Student: The target is an immunity protein Imm33 domain-containing protein from Bacteroidota.

Its sequence: MSKKDFVNNLNTAVFTTKYILNKNSPILYVYHYEEDGAWEFSGMETDINEDDYRVLSLEEIINIDSSVLKIISMEMGYYAKRESREAEWIINKILY

The starting nanobody: QLQLVESGGGLVQAGGSMRLSCAASGSISNYVMGWHRQAPGKQRELVAAIYNSVTDYDDSVKGRFTISRDNTKNTVYLQMNSLKVEDTAVYYCARLNVSSGPSGDYWGQGTQVTVSS

Predicted structure:
């Protein structure tokens, strides 16, 4: 039971937006929520409708944008942001 | 417990090349593997990462360094070309943990790379 549970989290479901999938925006914001361990990937859009969210695997996100590899070990309760696809990630604790 | 052992470091003249190896005591398949480095007085920084065929690099090494792996040998490599004095550091291999964050990562003991002018 417990051995299977730690093998691989890269197939875990994560949230993103249609704007990321359609390549309308680079990934600029990444949240790793403490409450449920969910990952959320979003871009330039400031107001995202409920219908605009998409579910993918973390592995699929890495295939879309390899720079996610740089923050893959970011702890739950933190977020990463950057000004552009070429900018460095800035990581901070999520403040509720 | 997974063990990671780096090798291949040493002294090299600027402009030279060097290949680092990281042998793992267990499977590295389906994990993100990374090379990090720490220069004297500086914080440890990510140099390169690999997952399956996907790679990413720090801008300071892009085009000069190549991360690769051989899953049949449970080994990760870092090919370093066009070395600069600024590349002088202890280089660490890591298996990066997605669900636990940095505290769940496995680290090797490091191998020294010294680039002389």
């Amino acid at each position: 039971m417990s051995k299977k549970d730690f093998v691989n989290n890269l197939n875990t479901a994560v949230f993103t937006t249609k704007y990321i999938l359609n390549k309308n925006s680079p990934i600029l914001y990444v949240y790793h929520y403490e409450e449920d361990g969910a990952w959320e990937f979003s871009g330039m859009e400031t107001d995202i409708n409920e219908d605009d969210y998409r579910v993918l695997s973390l592995e699929e996100i890495i295939n879309i944008d390899s720079s996610v590899l740089k923050i893959i070990s970011m702890e739950m309760g933190y977020y990463a942001k950057r000004e552009s696809r070429e900018a460095e990630w800035i990581i901070n604790k999520i403040l509720y | 417990q997974l063990q990671l052992v780096e090798s291949g470091g040493g002294l090299v003249q600027a402009g030279g090349s060097m290949r680092l190896s990281c042998a793992a005591s267990g499977s590295i398949s389906n994990y993100v593997m990374g090379w990090h480095r720490q220069a004297p007085g500086k914080q440890r920084e990510l140099v390169a990462a690999i997952y399956n065929s996907v790679t990413d690099y720090d801008d300071s090494v892009k085009g000069r360094f190549t991360i690769s792996r051989d899953n049949t040998k449970n080994t990760v490599y870092l090919q370093m070309n066009s070395l600069k004095v600024e590349d002088t550091a202890v280089y660490y291999c890591a298996r990066l943990n997605v669900s636990s964050g940095p505290s769940g990562d496995y680290w090797g003991q490091g191998t020294q790379v010294t680039v002389s002018s």

Tutor: Every structure and outcome here is predicted, and none comes from a measurement.

Student: Numbering sequentially along each chain, the first step is D56K in the binder's CDR2. What happens?

Tutor: D56K underperforms the starting design in silico by a wide margin. The binder's Asp56 forms a salt bridge with target Lys70, hydrogen-bonds to Ser66 and rests against Leu69. With lysine, no reliable bound arrangement emerges, plausibly because two positive charges now face each other.

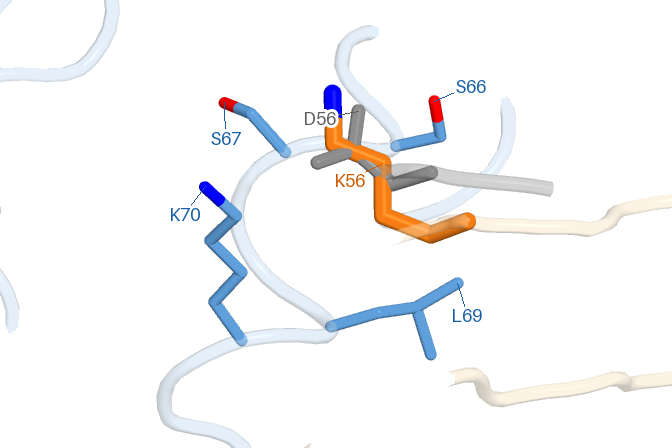
D56K beside target Ser66, Leu69 and Lys70, with the old side chain gray, the new one orange and target residues blue. Throughout, dashed lines are the polar contacts of just the one model drawn; a bond that most other predictions lack is treated as absent in the text.

Student: And an uncharged replacement there, D56Y?

Tutor: It is also a far poorer predicted binder, again without a dependable placement on the target. Repulsion cannot explain both results, so this site probably needs aspartate's small, acidic side chain. The starting design remains the template, the best so far.

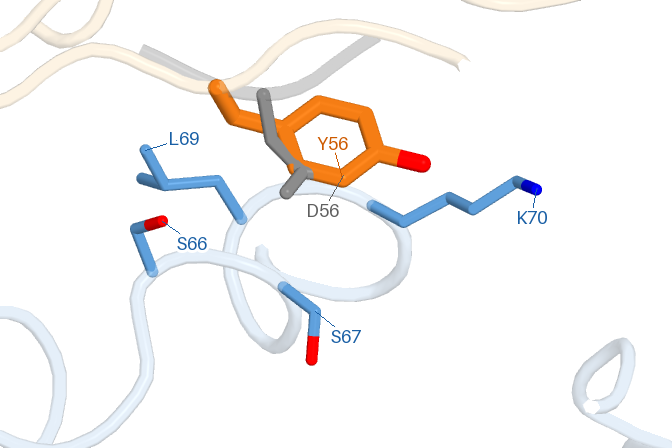
D56Y with target Ser66, Ser67, Leu69 and Lys70.

Student: What about D105N in CDR3?

Tutor: D105N outperforms the template in silico and is carried forward. Aspartate only grazes target Ser73, whereas the neutral amide hydrogen-bonds to it. The loop also gains backbone-to-backbone hydrogen bonds, from binder Ser99 to target Ile72 and from binder Ser100 and Gly101 to target Ser73, while its Pro102 leaves target Glu75. Removing the charge seems to let CDR3 settle along the target's backbone.

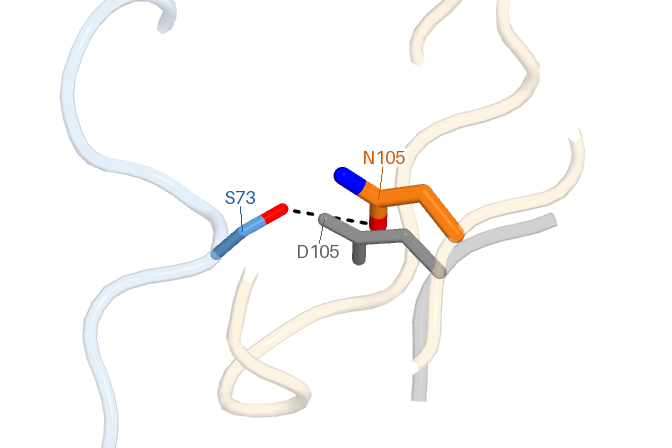
D105N with target Ser73.

Student: How does S99G, in the same loop, fare?

Tutor: It gives a better predicted binder, so the template now carries D105N/S99G. The backbone bond to target Ile72 persists, binder Ser100 gains contact with target Phe6, and binder Asp56 with target Ser67. Glycine has no side chain and allows more backbone angles, which may permit a closer fit.

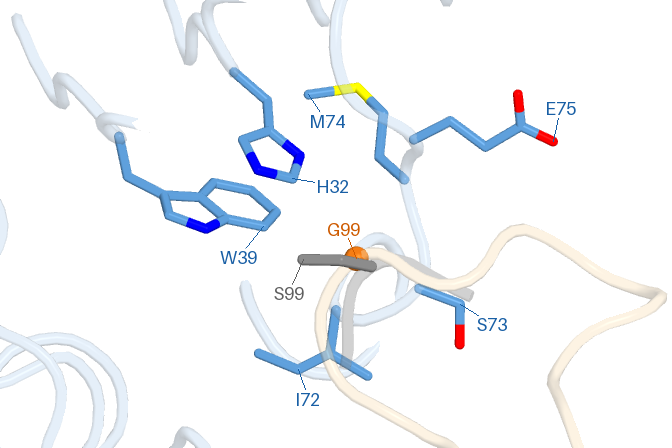
S99G among target His32, Trp39, Ile72 and Ser73.

Student: What does Y51L do in CDR2?

Tutor: It performs on a par with the template in silico and is not kept. Leucine retains contact with target Leu10 and adds Ile62, but lacks tyrosine's hydrogen bond to Glu59. The binder's Asn52 bonds to that glutamate instead, perhaps compensating.

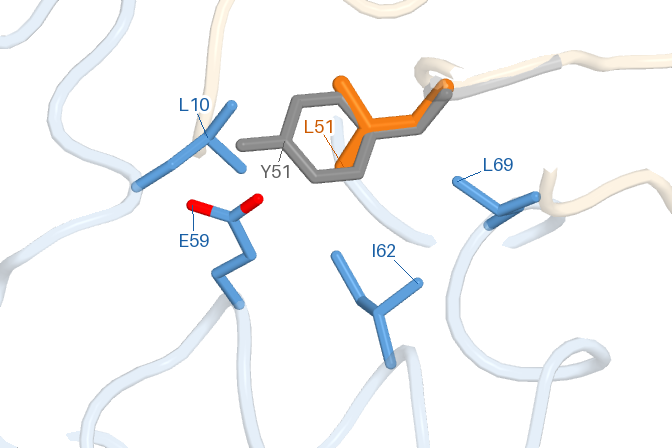
Y51L with target Leu10, Glu59 and Ile62.

Student: And G104I in CDR3?

Tutor: G104I greatly underperforms in silico. Glycine only brushes target Lys3, and isoleucine finds no lasting partner. Elsewhere, binder Asn97 and Val98 lose their packing against target Phe6 and Trp39, and binder Thr55 its backbone bond to target Ser66. A bulky, branched residue may force the loop into another shape.

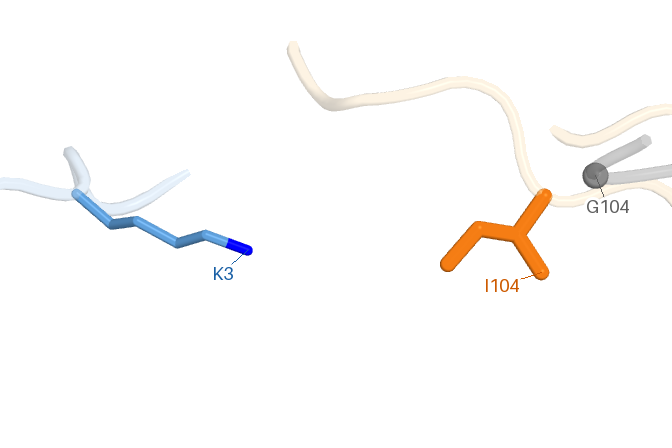
G104I with target Lys3.

Student: What comes of G99K?

Tutor: The result is a much poorer predicted binder. The backbone bond to target Ile72 disappears, and lysine merely skims target Val7, His32 and Met76. Its CDR3 neighbours also come away from target Phe6 and Trp39, suggesting that the long side chain does not fit where glycine sits.

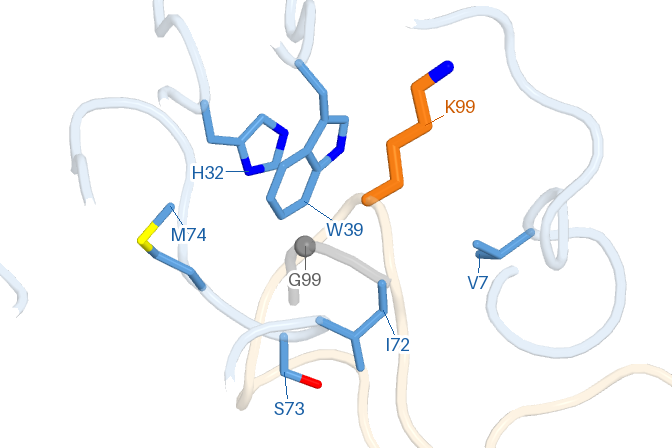
G99K among target Val7, His32, Trp39 and Ile72.

Student: How about R95V, at the base of CDR3?

Tutor: Predicted binding is about unchanged, and the template keeps Arg95. Neither residue holds a steady contact with the target. Binder Asn97 and Ser100 lose contact with target Phe6, and the former also its bond to target Ser73, so these interactions appear dispensable here.

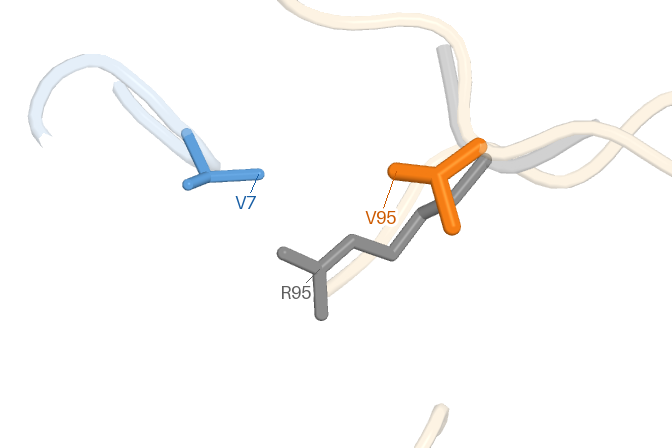
R95V with target Val7.

Student: What if the replacement at position 99 is alanine, G99A?

Tutor: G99A underperforms in silico, though less severely than lysine. Alanine preserves the backbone bond to target Ile72, but binder Val98 no longer lies against target Trp39. Even a methyl group seems enough to shift that neighbour.

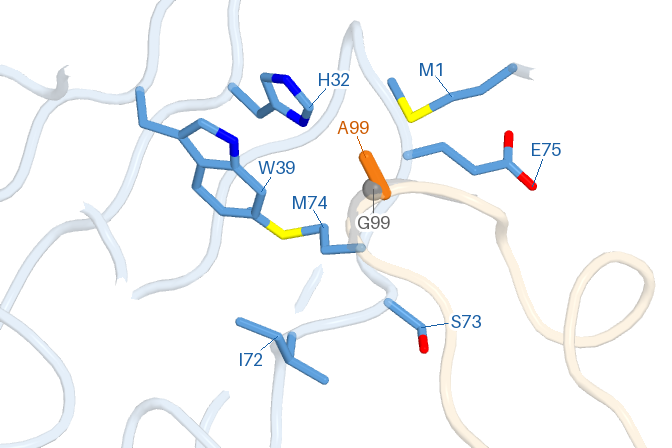
G99A with target His32, Trp39, Ile72 and Ser73.

Student: And a polar side chain, G99N?

Tutor: This is a far poorer predicted binder. Asparagine leans on target Val7 and gives up the backbone bond to Ile72, while the loop loses target Phe6 and Trp39. A new contact between binder Tyr106 and target Lys4 evidently does not make up the difference.

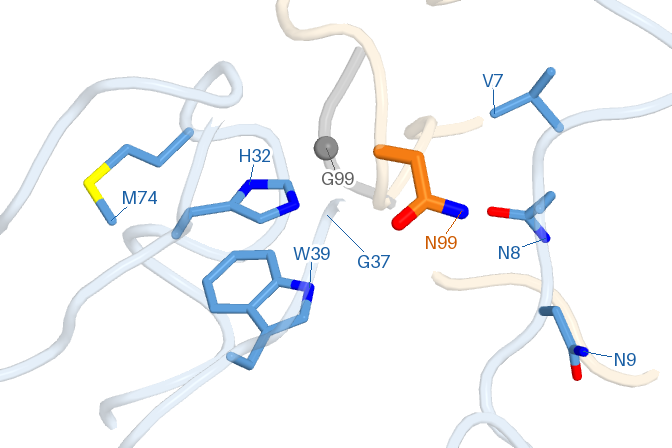
G99N among target Val7, Asn9, His32 and Trp39.

Student: Further along CDR3, what does G101D do?

Tutor: It underperforms the template in silico. Aspartate gains a salt bridge with target Lys3 and touches Glu75, but binder positions 100 and 101 both lose their backbone bonds to target Ser73. Packing of binder Val98 against target Trp39 goes too. The close fit of the loop appears to be worth more than the added charge pair.

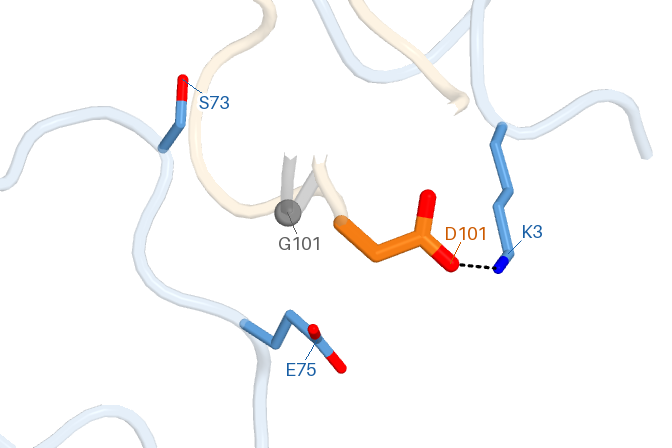
G101D with target Lys3, Ser73 and Glu75.

Student: Back in CDR2, how does V54Q compare?

Tutor: V54Q makes a poorer predicted binder. Both side chains lie against target Ile62 and Ser66, but with glutamine the binder's Asp56 loses its hydrogen bond to that serine. Compact, nonpolar valine probably suits this helical surface better than a longer, polar residue.

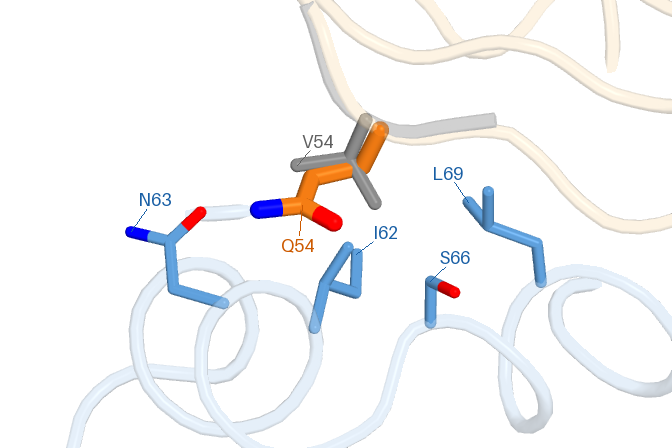
V54Q with target Ile62, Asn63 and Ser66.

Student: And A49T, also in CDR2?

Tutor: In silico, it underperforms. Threonine meets target Leu69 as alanine does, but binder Thr55 loses its backbone bond to target Ser66, and binder Asp56 its contact with target Ser67. The extra bulk may nudge CDR2 out of position.

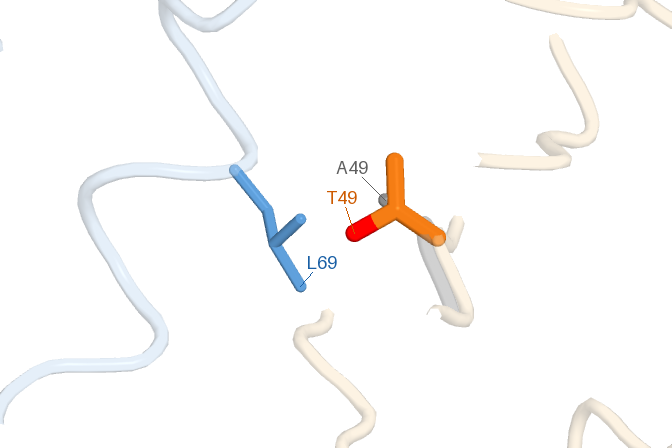
A49T with target Leu69.

Student: What about a step in CDR1, Y31H?

Tutor: It roughly matches the template in silico, so tyrosine stays. Tyrosine rests on target Asn8 and histidine on the adjacent Val7, apparently an even trade between two rings.

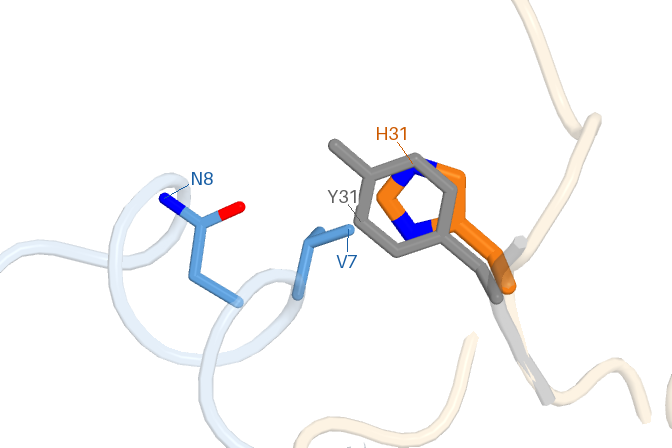
Y31H with target Val7 and Asn8.

Student: How does S103E in CDR3 turn out?

Tutor: The predicted binder is neither better nor poorer, and the replacement is not adopted. Serine scarcely reaches target Lys3, and glutamate makes no stable contact, so its charge probably faces solvent.

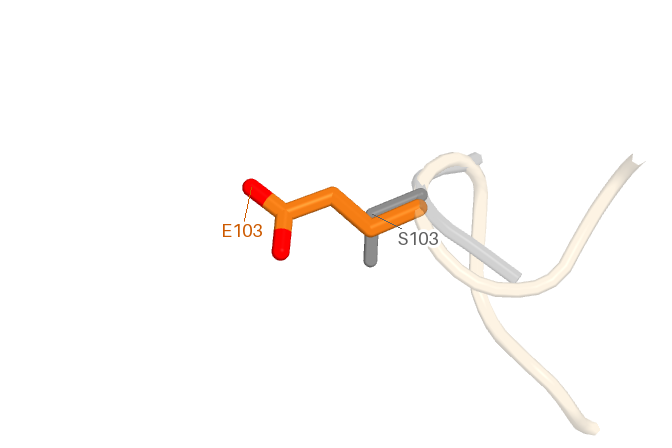
S103E, with no target residue near enough to be drawn.

Student: What about an acidic residue at position 99, G99E?

Tutor: G99E underperforms the template heavily in silico. Glutamate rests against target Asn9 and forfeits the backbone bond to Ile72, while binder Asn97 loses its contacts with target Phe6 and Ser73. Since positive, neutral and negative side chains all fare badly here, size is the likelier cause than charge.

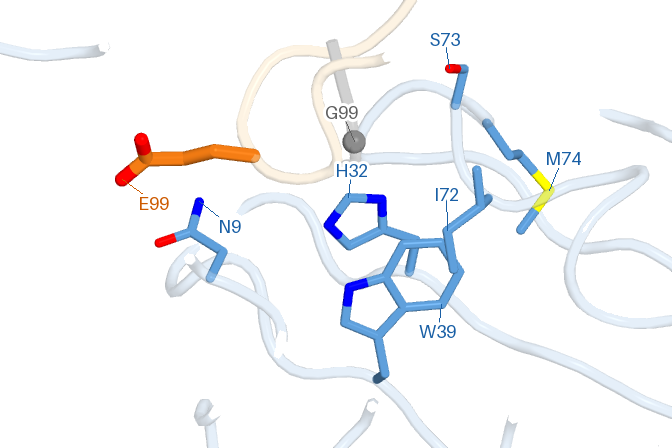
G99E among target Asn9, His32, Trp39 and Ile72.

Student: And N30V in CDR1?

Tutor: It comes out about level in silico, leaving the template unchanged. Asparagine lightly touches target Asn8 and Leu10, and valine only the latter. This position seems too peripheral for the change in polarity to matter.

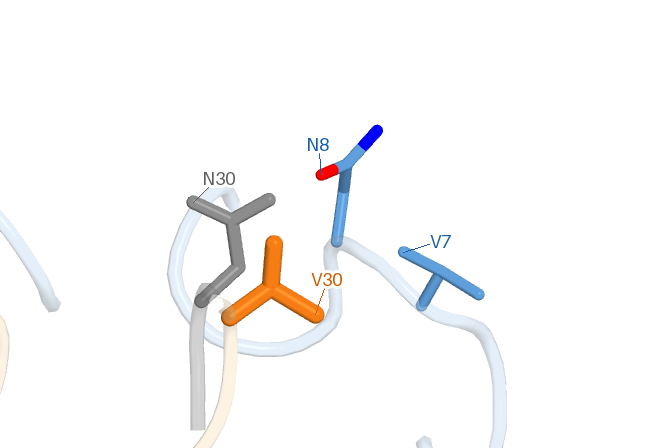
N30V with target Val7 and Asn8.

Student: What does D58Q in CDR2 bring?

Tutor: Predicted binding hardly moves, and Asp58 stays. Glutamine removes a negative charge close to target Glu88, but the binder's Asp59 then sits near that same glutamate. The repulsion may simply be relocated.

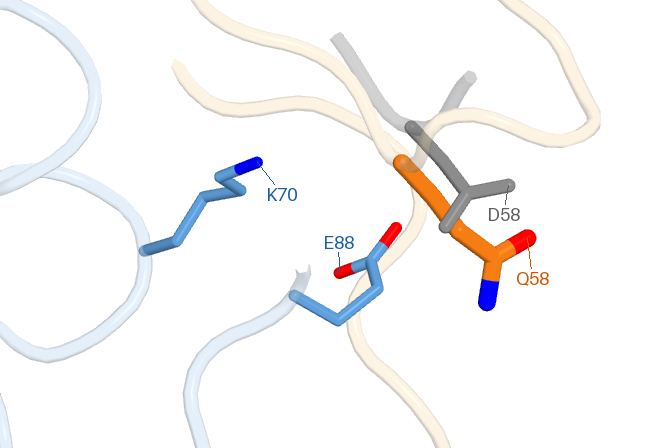
D58Q with target Lys70 and Glu88.

Student: And next to it, Y57R?

Tutor: Y57R performs much like the template in silico and is not retained. Tyrosine's backbone hydrogen bond to target Lys70 gives way to a glancing contact. The contacts do not explain why that loss is tolerated.

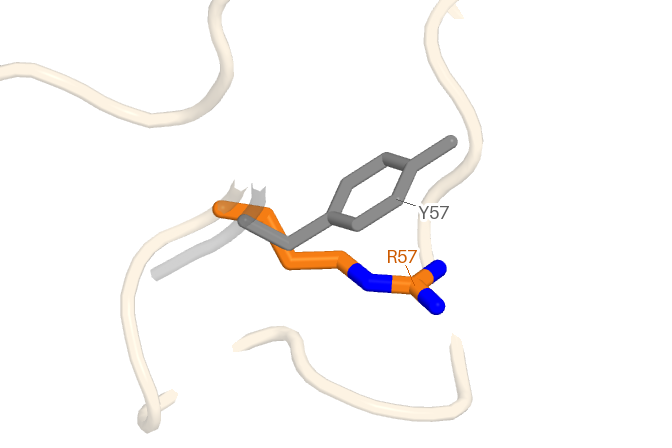
Y57R, with no target residue close enough to be shown.

Student: Which design comes out best overall?

Tutor: The nanobody carrying D105N/S99G, a far better predicted binder than the starting design.

Its sequence: QLQLVESGGGLVQAGGSMRLSCAASGSISNYVMGWHRQAPGKQRELVAAIYNSVTDYDDSVKGRFTISRDNTKNTVYLQMNSLKVEDTAVYYCARLNVGSGPSGNYWGQGTQVTVSS

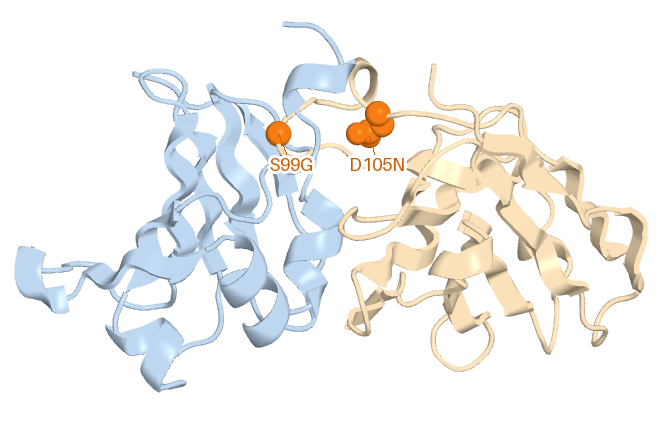
The whole complex, with the target pale blue, the binder pale orange and the D105N/S99G replacements as orange spheres.

Student: So what does this target want from a binder?

Tutor: The predictions favor two main areas of contact. In CDR2, they call for aspartate at binder position 56, paired with target Lys70 and Ser66, supported by small Ala49 against target Leu69 and compact, nonpolar Val54 against target Ile62. In CDR3, they favor a loop that hydrogen-bonds along the backbone of target Ile72 and Ser73, with glycine at binder positions 99, 101 and 104 and a neutral amide at 105. The binder's Val98 then sits in a hydrophobic patch formed by target Leu10, Trp39, Leu58 and Ile72.

The predictions argue against a positive or bulky residue at binder position 56, larger polar residues at 49 and 54, and side chains in place of those glycines, even one that gains a salt bridge. Binder positions 30, 31, 51, 57, 58, 95 and 103 each tolerate the replacement tried, without a predicted gain.